# Fitting an antibody Fv to an ArsR-type helix-turn-helix domain

A surface that mixes charged, polar and nonpolar side chains poses a chemical problem: every polar group a binder covers gives up water and needs a suitable partner in return. The target here, an HTH arsR-type domain-containing protein from Verrucomicrobiota, spreads such a surface across helices, strands and loops. The binder is an antibody Fv with heavy and light chains. All structures and changes in binding are computed, not measured.

Target sequence: MIDFDQIDKTIHEKARLSIMTLLASRGEWSFQEMKAELGMSDGNLITHLRTLTAAEFVKEDRDESGNRPRTTYKLTAAGKKAFKNYIDLLESIVKSIKPDA

Starting Fv: VH: QVQLQQSGPRLVRPSQTLSLTCAISGDSITNTYYDWSWIRQSPSRGLEWLGRTILVDEFLNDYAVSVKSRITVNPDTSRNQFTLQLNSVTPEDTALYYCARIQYVTSPGVGNFLFYWGQGTLVTVSS VL: QSALTQPASVSGSPGQSITISCTGTSSNIGGGYGVNWYQQHPDKAPKVLLYEDSTRRSGVSSRFSGSKSGNTASLTISGLQAEDQADYHCSSYDEELRTVFGGGTKLTVL

Predicted starting complex, target first:
């Protein structure tokens, strides 16, 4: 039986799931790269990123060493684990509907 | 202790620009853990969030739709302060103006709240 | 009109419990967005009491509690005291995660 209460509410939201998916697909993304890929406004994207950072799933790194400041994001170890657990739960849902998928 | 100290003119004529300053002590405007906002309050509209300034690569701004054509928020890292400019004011812009620090939640939801507030500045727009 | 609807006023006697409602739409509260509650005494800036529906700011009495169901959030004050007389504001977010406020509720302690 699938336990829907185990769905991670931090991840189970369209914008945050999209962010977690990008970060899992490639280790490090800049703010501008994510914004372009997701088609999100600045305020919406940064609010979700700060939520994921507060949940300790995402690490923000702001680098001022060059001529222009640059902020990048990556999954933490906890974020990778949480995302894997989330994906495993979705796989169980798919198998319950399509046993041979 | 974090304190937000407001300053600026309290009387502005219609069609002019309202300009207020919020000076930060006990924290830095470049602290990316927090972001910074302006709010106003009037008897007819209650509390109204106006916008925020956010440091990512550079400062970017996110404004309420109702004022976005007229508002500018300007961070100033050298003075550790940020300003509100509201152009083309009318008597409907008469309000008590506040600055506040945005604190993001740590729970599994998404959100933020306004933890530290300035003392408030009553701005009257009148001929 | 405020994005969130609150009663204009509520009253109660010392020791009683009162509830202040905050009703939004499926685009904010009903979409699962969190609700914050602010207390404002006369001539003072608002002070956050609760955030994320029911989490109390450190130092806030357990007499203040929050709940949310559907499009409506509620602030409950039990054991009403004279110092609870204030304005109470709820807030949530629009779809761009910008803050939206209720119209405010004046609580009178009789």
């Amino acid at each position: 039986m699938i336990d829907f209460d185990q769905i991670d509410k931090t991840i189970h939201e369209k914008a945050r799931l999209s962010i977690m998916t990008l970060l899992a697909s490639r280790g490090e993304w800049s703010f501008q790269e994510m914004k372009a890929e997701l088609g999100m406004s600045d305020g919406n994207l940064i609010t979700h990123l700060r939520t994921l950072t507060a949940a300790e799933f995402v690490k923000e790194d702001r680098d001022e060493s060059g001529n222009r400041p640059r902020t990048t994001y990556k999954l933490t170890a906890a974020g990778k684990k949480a995302f894997k657990n989330y994906i495993d739960l979705l796989e169980s849902i798919v198998k319950s509907i399509k046993p041979d998928a | 202790q974090v304190q937000l100290q407001q300053s600026g003119p309290r009387l502005v004529r219609p069609s002019q620009t309202l300009s207020l300053t919020c000076a930060i002590s006990g924290d830095s405007i470049t602290n990316t853990y927090y972001d910074w906002s302006w709010i106003r309050q009037s008897p007819s509209r209650g509390l109204e969030w106006l916008g925020r300034t956010i440091l990512v690569d550079e400062f970017l701004n996110d404004y309420a739709v109702s004022v976005k054509s007229r508002i500018t928020v300007n961070p100033d890292t050298s003075r550790n302060q940020f300003t509100l400019q509201l152009n083309s004011v009318t008597p409907e812009d008469t309000a008590l103006y506040y600055c506040a620090r945005i604190q993001y939640v740590t729970s599994p939801g998404v959100g933020n709240f306004l933890f530290y507030w300035g003392q408030g500045t009553l701005v009257t727009v009148s001929s | 009109q405020s994005a969130l609807t609150q009663p204009a006023s509520v009253s109660g006697s010392p020791g009683q419990s009162i509830t202040i409602s905050c009703t939004g739409t499926s685009s904010n509260i009903g979409g699962g967005y969190g609700v914050n509650w602010y207390q404002q005494h006369p001539d003072k800036a608002p002070k956050v009491l609760l955030y994320e529906d029911s989490t109390r700011r450190s130092g806030v009495s357990s007499r203040f509690s929050g709940s949310k169901s559907g499009n409506t959030a509620s602030l409950t004050i039990s054991g009403l005291q004279a110092e609870d007389q204030a304005d109470y504001h709820c807030s949530s977010y629009d779809e761009e995660l910008r803050t939206v406020f209720g119209g405010g509720t004046k609580l009178t302690v009789l």

Numbering runs sequentially along each chain and follows no antibody convention. Binder residues are marked heavy or light, and unmarked residues belong to the target. Each trial modifies the template, the best design so far, and is compared with it.

## 1. Heavy T32→K

Predicted affinity decreases with heavy T32→K, relative to the starting template. This CDR-H1 threonine hydrogen-bonds to E60 on a target strand and makes a backbone hydrogen bond with R50 on a helix. Lysine might seem a natural partner for glutamate, but the variant yields no reliable model of the complex, so its contacts are unknown. Threonine stays.

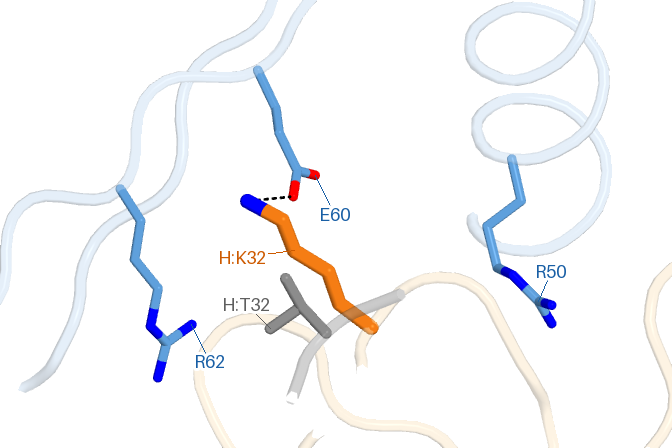
Heavy T32→K is shown beside target R50, E60 and R62, with the old side chain gray, the new one orange and target residues blue. Throughout, dashed lines are the polar contacts of just the one model drawn; the text follows the consensus of the predictions, so the two can differ.

## 2. Heavy R52→S and light L97→R

Together, heavy R52→S and light L97→R are predicted to cost affinity. In the template, the CDR-H2 arginine hydrogen-bonds to T47 and the backbone of G43, while the CDR-L3 leucine rests against T47 and H48. Serine may be too short to reach this helix, and arginine may suit it less well than a nonpolar side chain. With the variant's placement uncertain, neither mutation can be singled out. Both are dropped.

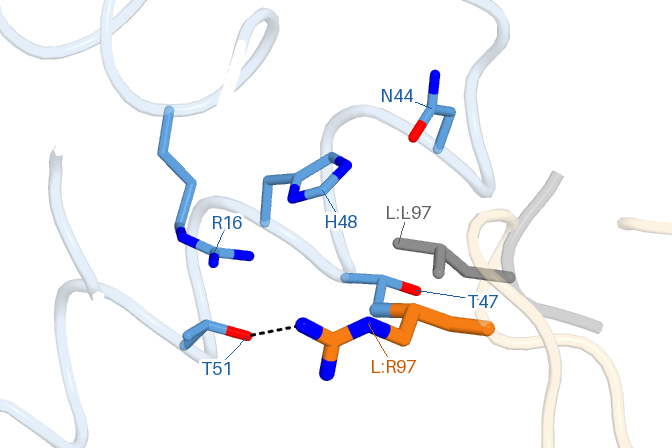
Light L97→R is shown with target R16, N44, T47, H48 and T51.

## 3. Heavy I54→F

With heavy I54→F, modelled binding improves over the template. Isoleucine at this CDR-H2 position touches I46, whereas phenylalanine reaches D42 as well, so broader coverage of the helix may help.

The surroundings also shift. Heavy Y34 replaces heavy L55 as a backbone partner of R50, and heavy T106 gains a hydrogen bond to R16. Meanwhile, heavy V56 leaves I46, and heavy R52 comes near the like charge of R50. This variant becomes the template.

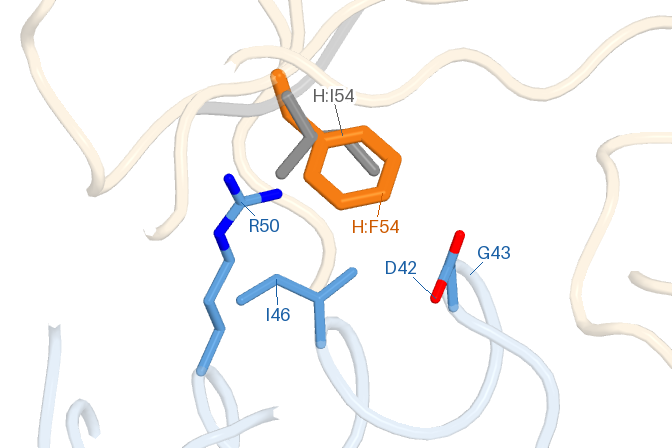
Heavy I54→F is shown with target D42, G43, I46 and R50.

## 4. Heavy R52→N

Once heavy R52→N is introduced, computed affinity falls sharply. Asparagine removes the positive charge near R50 but finds no lasting contact of its own. In CDR-H3, heavy T106 loses its hydrogen bonds to R16 and T51, although the loop gains packing against K9, R50 and A54. The arginine may therefore help organize neighboring loops, a role that outweighs any repulsion. It is retained.

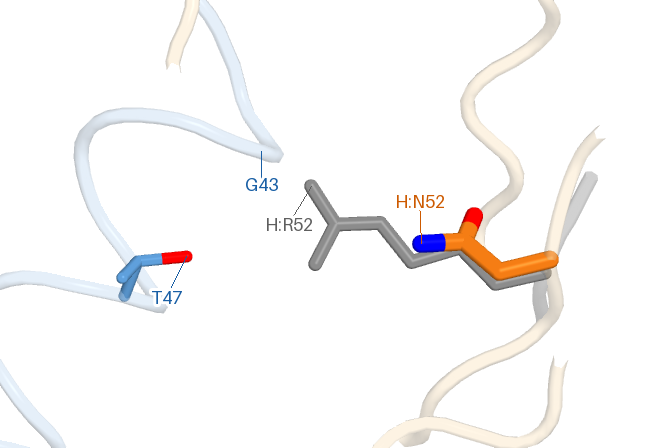
Heavy R52→N is shown with target G43 and T47.

## 5. Heavy S107→D

Applied to the template, heavy S107→D is predicted to be roughly neutral for binding. The CDR-H3 serine both packs against and hydrogen-bonds to T10 in a target loop. Aspartate keeps the hydrogen bond without the packing, and neighboring heavy T106 loses a hydrogen bond to T51. Either small polar residue seems acceptable here, and the template keeps serine.

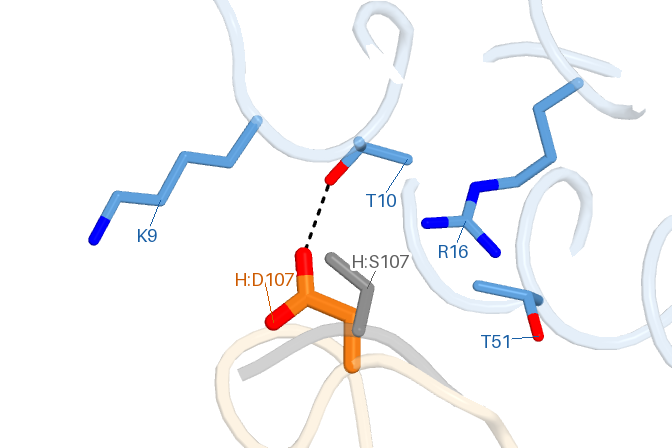
Heavy S107→D is shown with target K9, T10, R16 and T51.

## 6. Heavy T106→I and heavy S107→M

Expected affinity decreases following heavy T106→I and heavy S107→M. Threonine hydrogen-bonds to R16 and T51, which isoleucine only grazes. Methionine lies against T10 and T51 but gives up serine's hydrogen bond. Farther away, heavy V56 loses its packing with T71, and heavy D57 its backbone bond with R62.

Removing hydroxyl groups from this polar patch plausibly costs more than the new packing returns, though the effects of the mutations cannot be separated. Neither is kept.

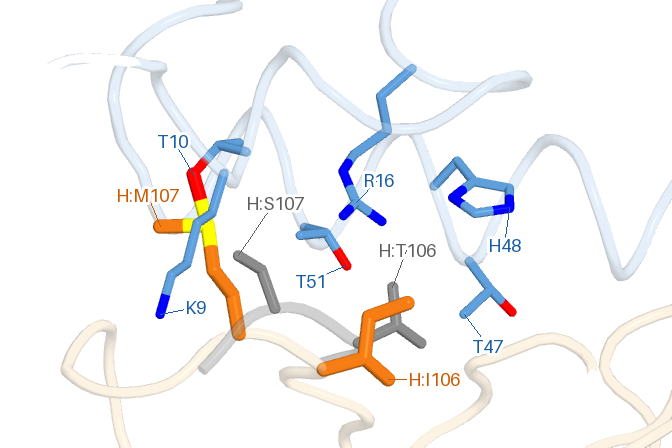
Heavy T106→I and heavy S107→M are shown with target K9, T10, R16, T47, H48 and T51.

## 7. Heavy T32→K

On the template carrying heavy F54, the prediction for heavy T32→K is a large loss of affinity. Lysine preserves the backbone bond with R50 and replaces threonine's hydrogen bond to E60 with packing and a salt bridge. At T71, heavy D57 gains a hydrogen bond while heavy V56 loses its packing.

These contacts do not explain so large a loss. One possibility, consistent with trial 1, is that dehydrating and immobilizing a lysine here costs more than an ion pair repays. Threonine again stays.

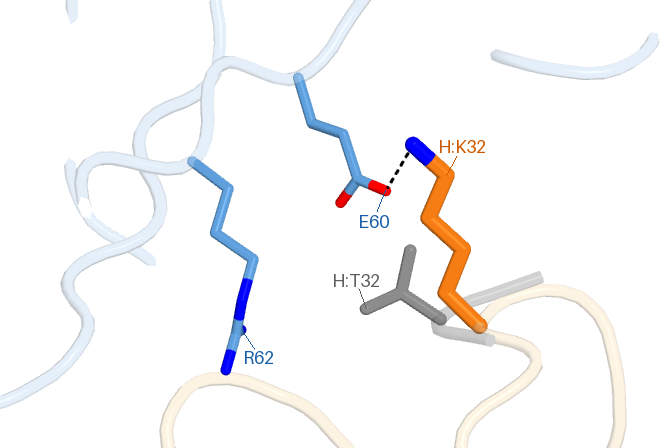
Heavy T32→K is shown with target E60 and R62.

## 8. Heavy D35→Y and light L97→T

With heavy D35→Y and light L97→T, modelled binding deteriorates greatly. The CDR-H1 aspartate forms a salt bridge with R50, which neutral, bulky tyrosine cannot reproduce. The leucine covers N44, T47 and H48, and threonine offers less nonpolar surface for that role. Either change could be responsible, and the variant cannot be placed on the target with confidence. The template is unchanged.

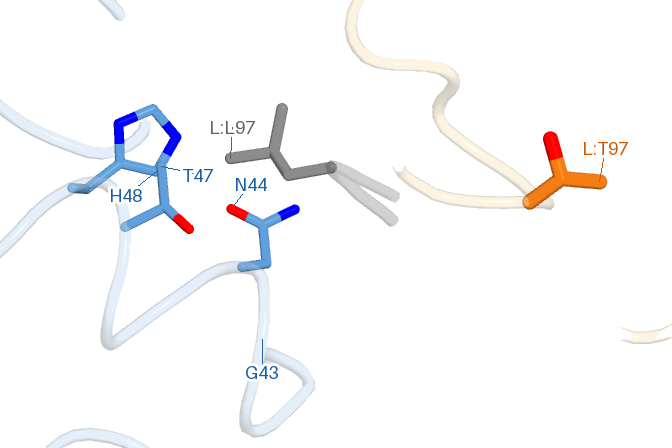
Light L97→T, overlaid on the template's pose, is shown with target G43, N44, T47 and H48.

## 9. Heavy E58→S

When heavy E58→S is introduced, computed affinity holds about steady. This CDR-H2 glutamate only brushes R68, and serine has no persistent partner. Opposite charges apparently contribute little when they meet so loosely. The mutation is not carried forward.

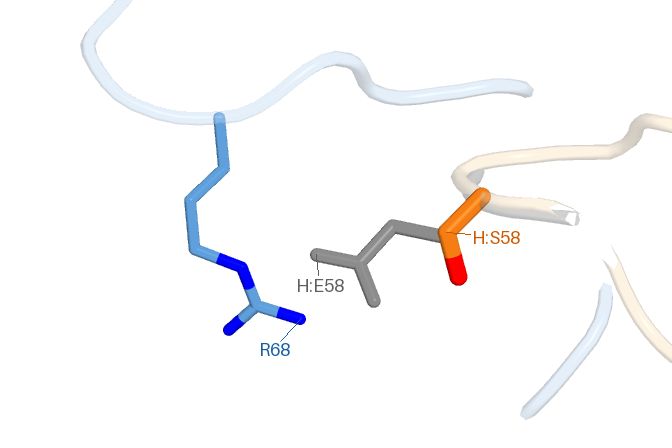
Heavy E58→S is shown with target R68.

## 10. Heavy D57→M

Heavy D57→M is predicted to disfavor binding strongly. Unlike the adjacent glutamate, this aspartate is closely engaged with the target's strands: it makes a backbone bond with R62, lies against R70 and hydrogen-bonds to the backbone of T71. Methionine has no comparable acceptor, which may loosen CDR-H2, but there is no dependable pose to confirm this. Aspartate remains.

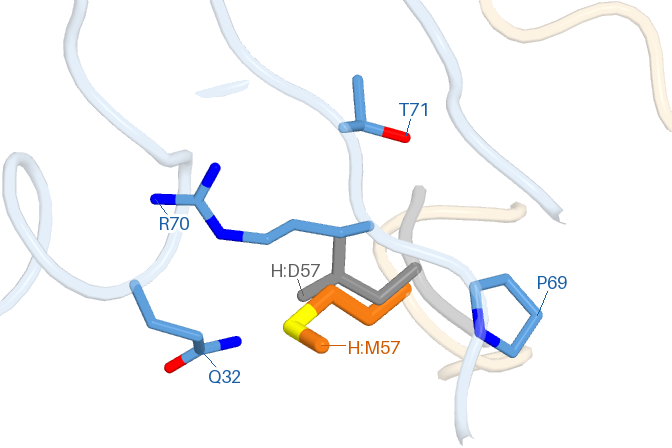
Heavy D57→M, overlaid on the template's pose, is shown with target Q32, P69, R70 and T71.

## 11. Heavy V56→T

Relative to the template, predicted affinity decreases after heavy V56→T. The CDR-H2 valine nestles against F31 and T71 and makes backbone bonds with R62 and T71. Threonine retains only the F31 packing and the T71 backbone bond. Backbone bonds from heavy D57 to R62 and from light E95 to N44 also disappear, while heavy Y33 gains contact with T53.

Because the side chains are similar in shape, the likely difficulty is a hydroxyl replacing a methyl group near nonpolar F31. Valine is kept.

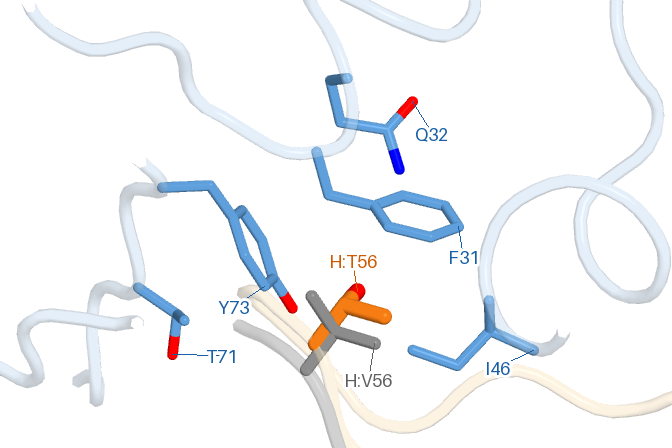
Heavy V56→T is shown with target F31, Q32, I46, T71 and Y73.

## 12. Heavy F54→Q

With heavy F54→Q, computed binding improves over the template. Glutamine keeps the I46 contact and gives up D42, so neither an aromatic ring nor the broader coverage of trial 3 appears necessary. Heavy L55 takes back the R50 backbone bond from heavy Y34, and heavy R52 no longer crowds that positive charge. Heavy T32 gains packing with E60 and heavy Y33 with T53, while heavy T106 loses its bond to R16.

Phenylalanine and glutamine both lack isoleucine's branch next to the backbone, which may ease the fit, and glutamine may better suit the polar surroundings. This variant becomes the template.

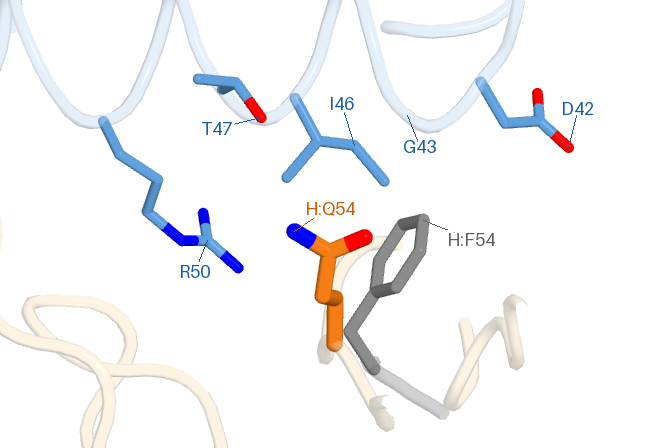
Heavy F54→Q is shown with target D42, G43, I46, T47 and R50.

## 13. Heavy T106→K

With heavy T106→K introduced, expected affinity falls. In this template, threonine rests against A55, whereas lysine forms a salt bridge with E56. Heavy R52 and heavy Q54 gain hydrogen bonds to T47, as does heavy D57 to T71. However, heavy S107 and heavy P108 lose their backbone bonds with R16, and the proline leaves K9. Reaching E56 may pull CDR-H3 out of a more useful position. The template stands.

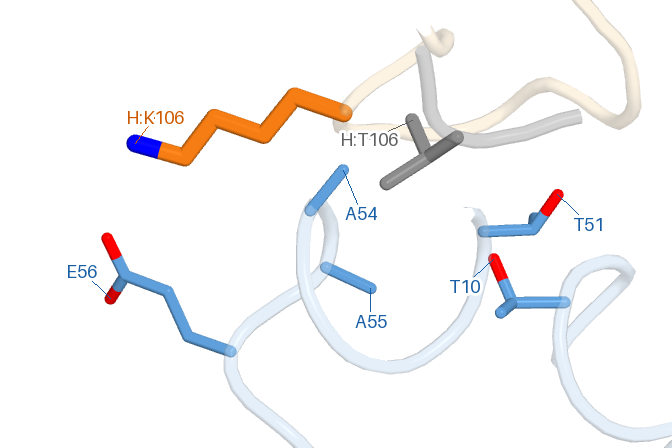
Heavy T106→K is shown with target T10, T51, A54, A55 and E56.

## 14. Heavy L55→Y

Applied to the template, heavy L55→Y strongly disfavors predicted binding. This CDR-H2 leucine links a target helix and strand, making a backbone bond with R50 while leaning on R62. A larger, rigid ring may not fit between these arginines, although the variant's pose is too uncertain to tell. Leucine stays.

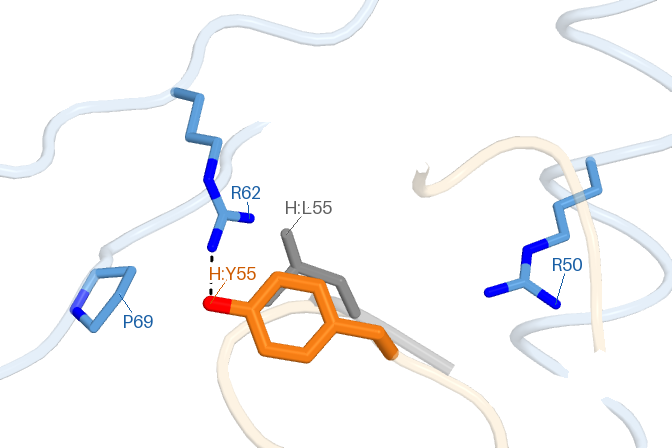
Heavy L55→Y is shown with target R50, R62 and P69.

## 15. Heavy Y33→K and heavy T106→K

Predicted affinity increases following heavy Y33→K and heavy T106→K together. In CDR-H1, tyrosine's contact with T53 is lost, and its replacement finds no stable partner. In CDR-H3, lysine lies against A55 as threonine does, without the E56 salt bridge, and heavy V110 gains a backbone bond with T51.

Trial 13 differs from this variant only at heavy position 33, so heavy Y33→K accounts for the reversal when heavy K106 is present. Its own contacts do not explain why, and it is untested alone. Both mutations are carried forward.

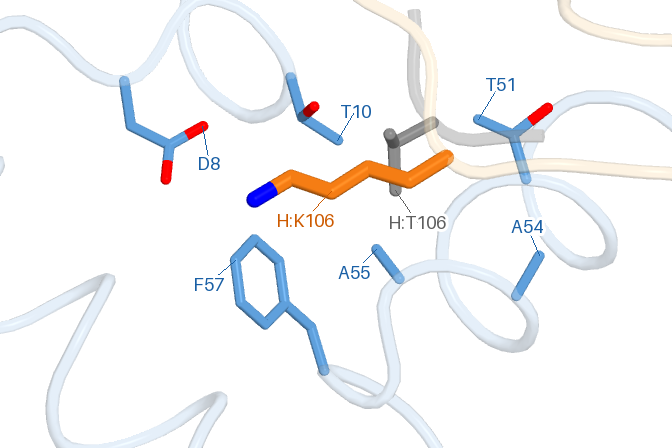
Heavy T106→K is shown with target D8, T10, T51, A54, A55 and F57.

## The resulting design and the site's preferences

The best design carries heavy Y33→K, heavy I54→Q and heavy T106→K. Its predicted binding is far better than that of the starting Fv, and its interface is modelled with confidence.

Final Fv: VH: QVQLQQSGPRLVRPSQTLSLTCAISGDSITNTKYDWSWIRQSPSRGLEWLGRTQLVDEFLNDYAVSVKSRITVNPDTSRNQFTLQLNSVTPEDTALYYCARIQYVKSPGVGNFLFYWGQGTLVTVSS VL: QSALTQPASVSGSPGQSITISCTGTSSNIGGGYGVNWYQQHPDKAPKVLLYEDSTRRSGVSSRFSGSKSGNTASLTISGLQAEDQADYHCSSYDEELRTVFGGGTKLTVL

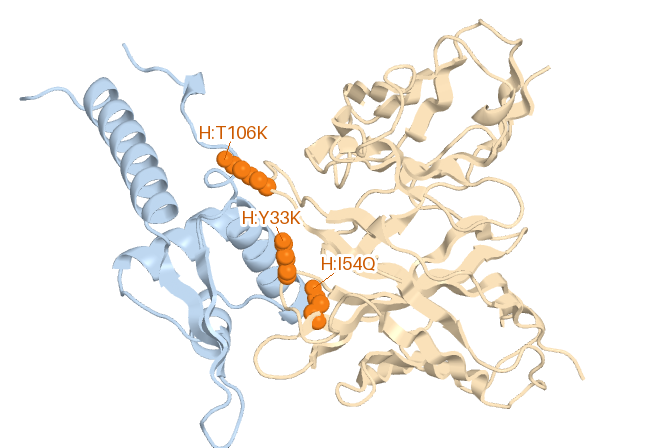
The whole final complex is shown with the target pale blue, the binder pale orange and the side chains that differ from the start as orange spheres.

Around target R50 and E60, the predictions favor a small hydroxyl-bearing residue, heavy T32, and retain an acidic partner, heavy D35. Along the strands, they favor aliphatic side chains at heavy L55 and heavy V56, followed by a short hydrogen-bond acceptor at heavy D57. Beside I46, glutamine is the best residue tried at heavy position 54, and arginine is preferred at heavy position 52 even without a steady contact in the final model.

Heavy L60, heavy Y104 and light L97 supply nonpolar cover for the helix running from D42 to R50, while the CDR-H3 backbone engages T10, R16 and T51. Lysine at heavy position 106 is favored only alongside heavy K33. Heavy position 58 tolerates serine, and heavy position 107 tolerates aspartate.

The predictions argue against lysine at heavy position 32, tyrosine at heavy 55, threonine at heavy 56, methionine at heavy 57, and making heavy 106 and 107 both nonpolar. Heavy D35 and light L97 also appear worth preserving, though they are changed only in paired mutations. On this surface, a new salt bridge is not enough to improve predicted binding, and the favored designs maintain close packing and a network of backbone hydrogen bonds.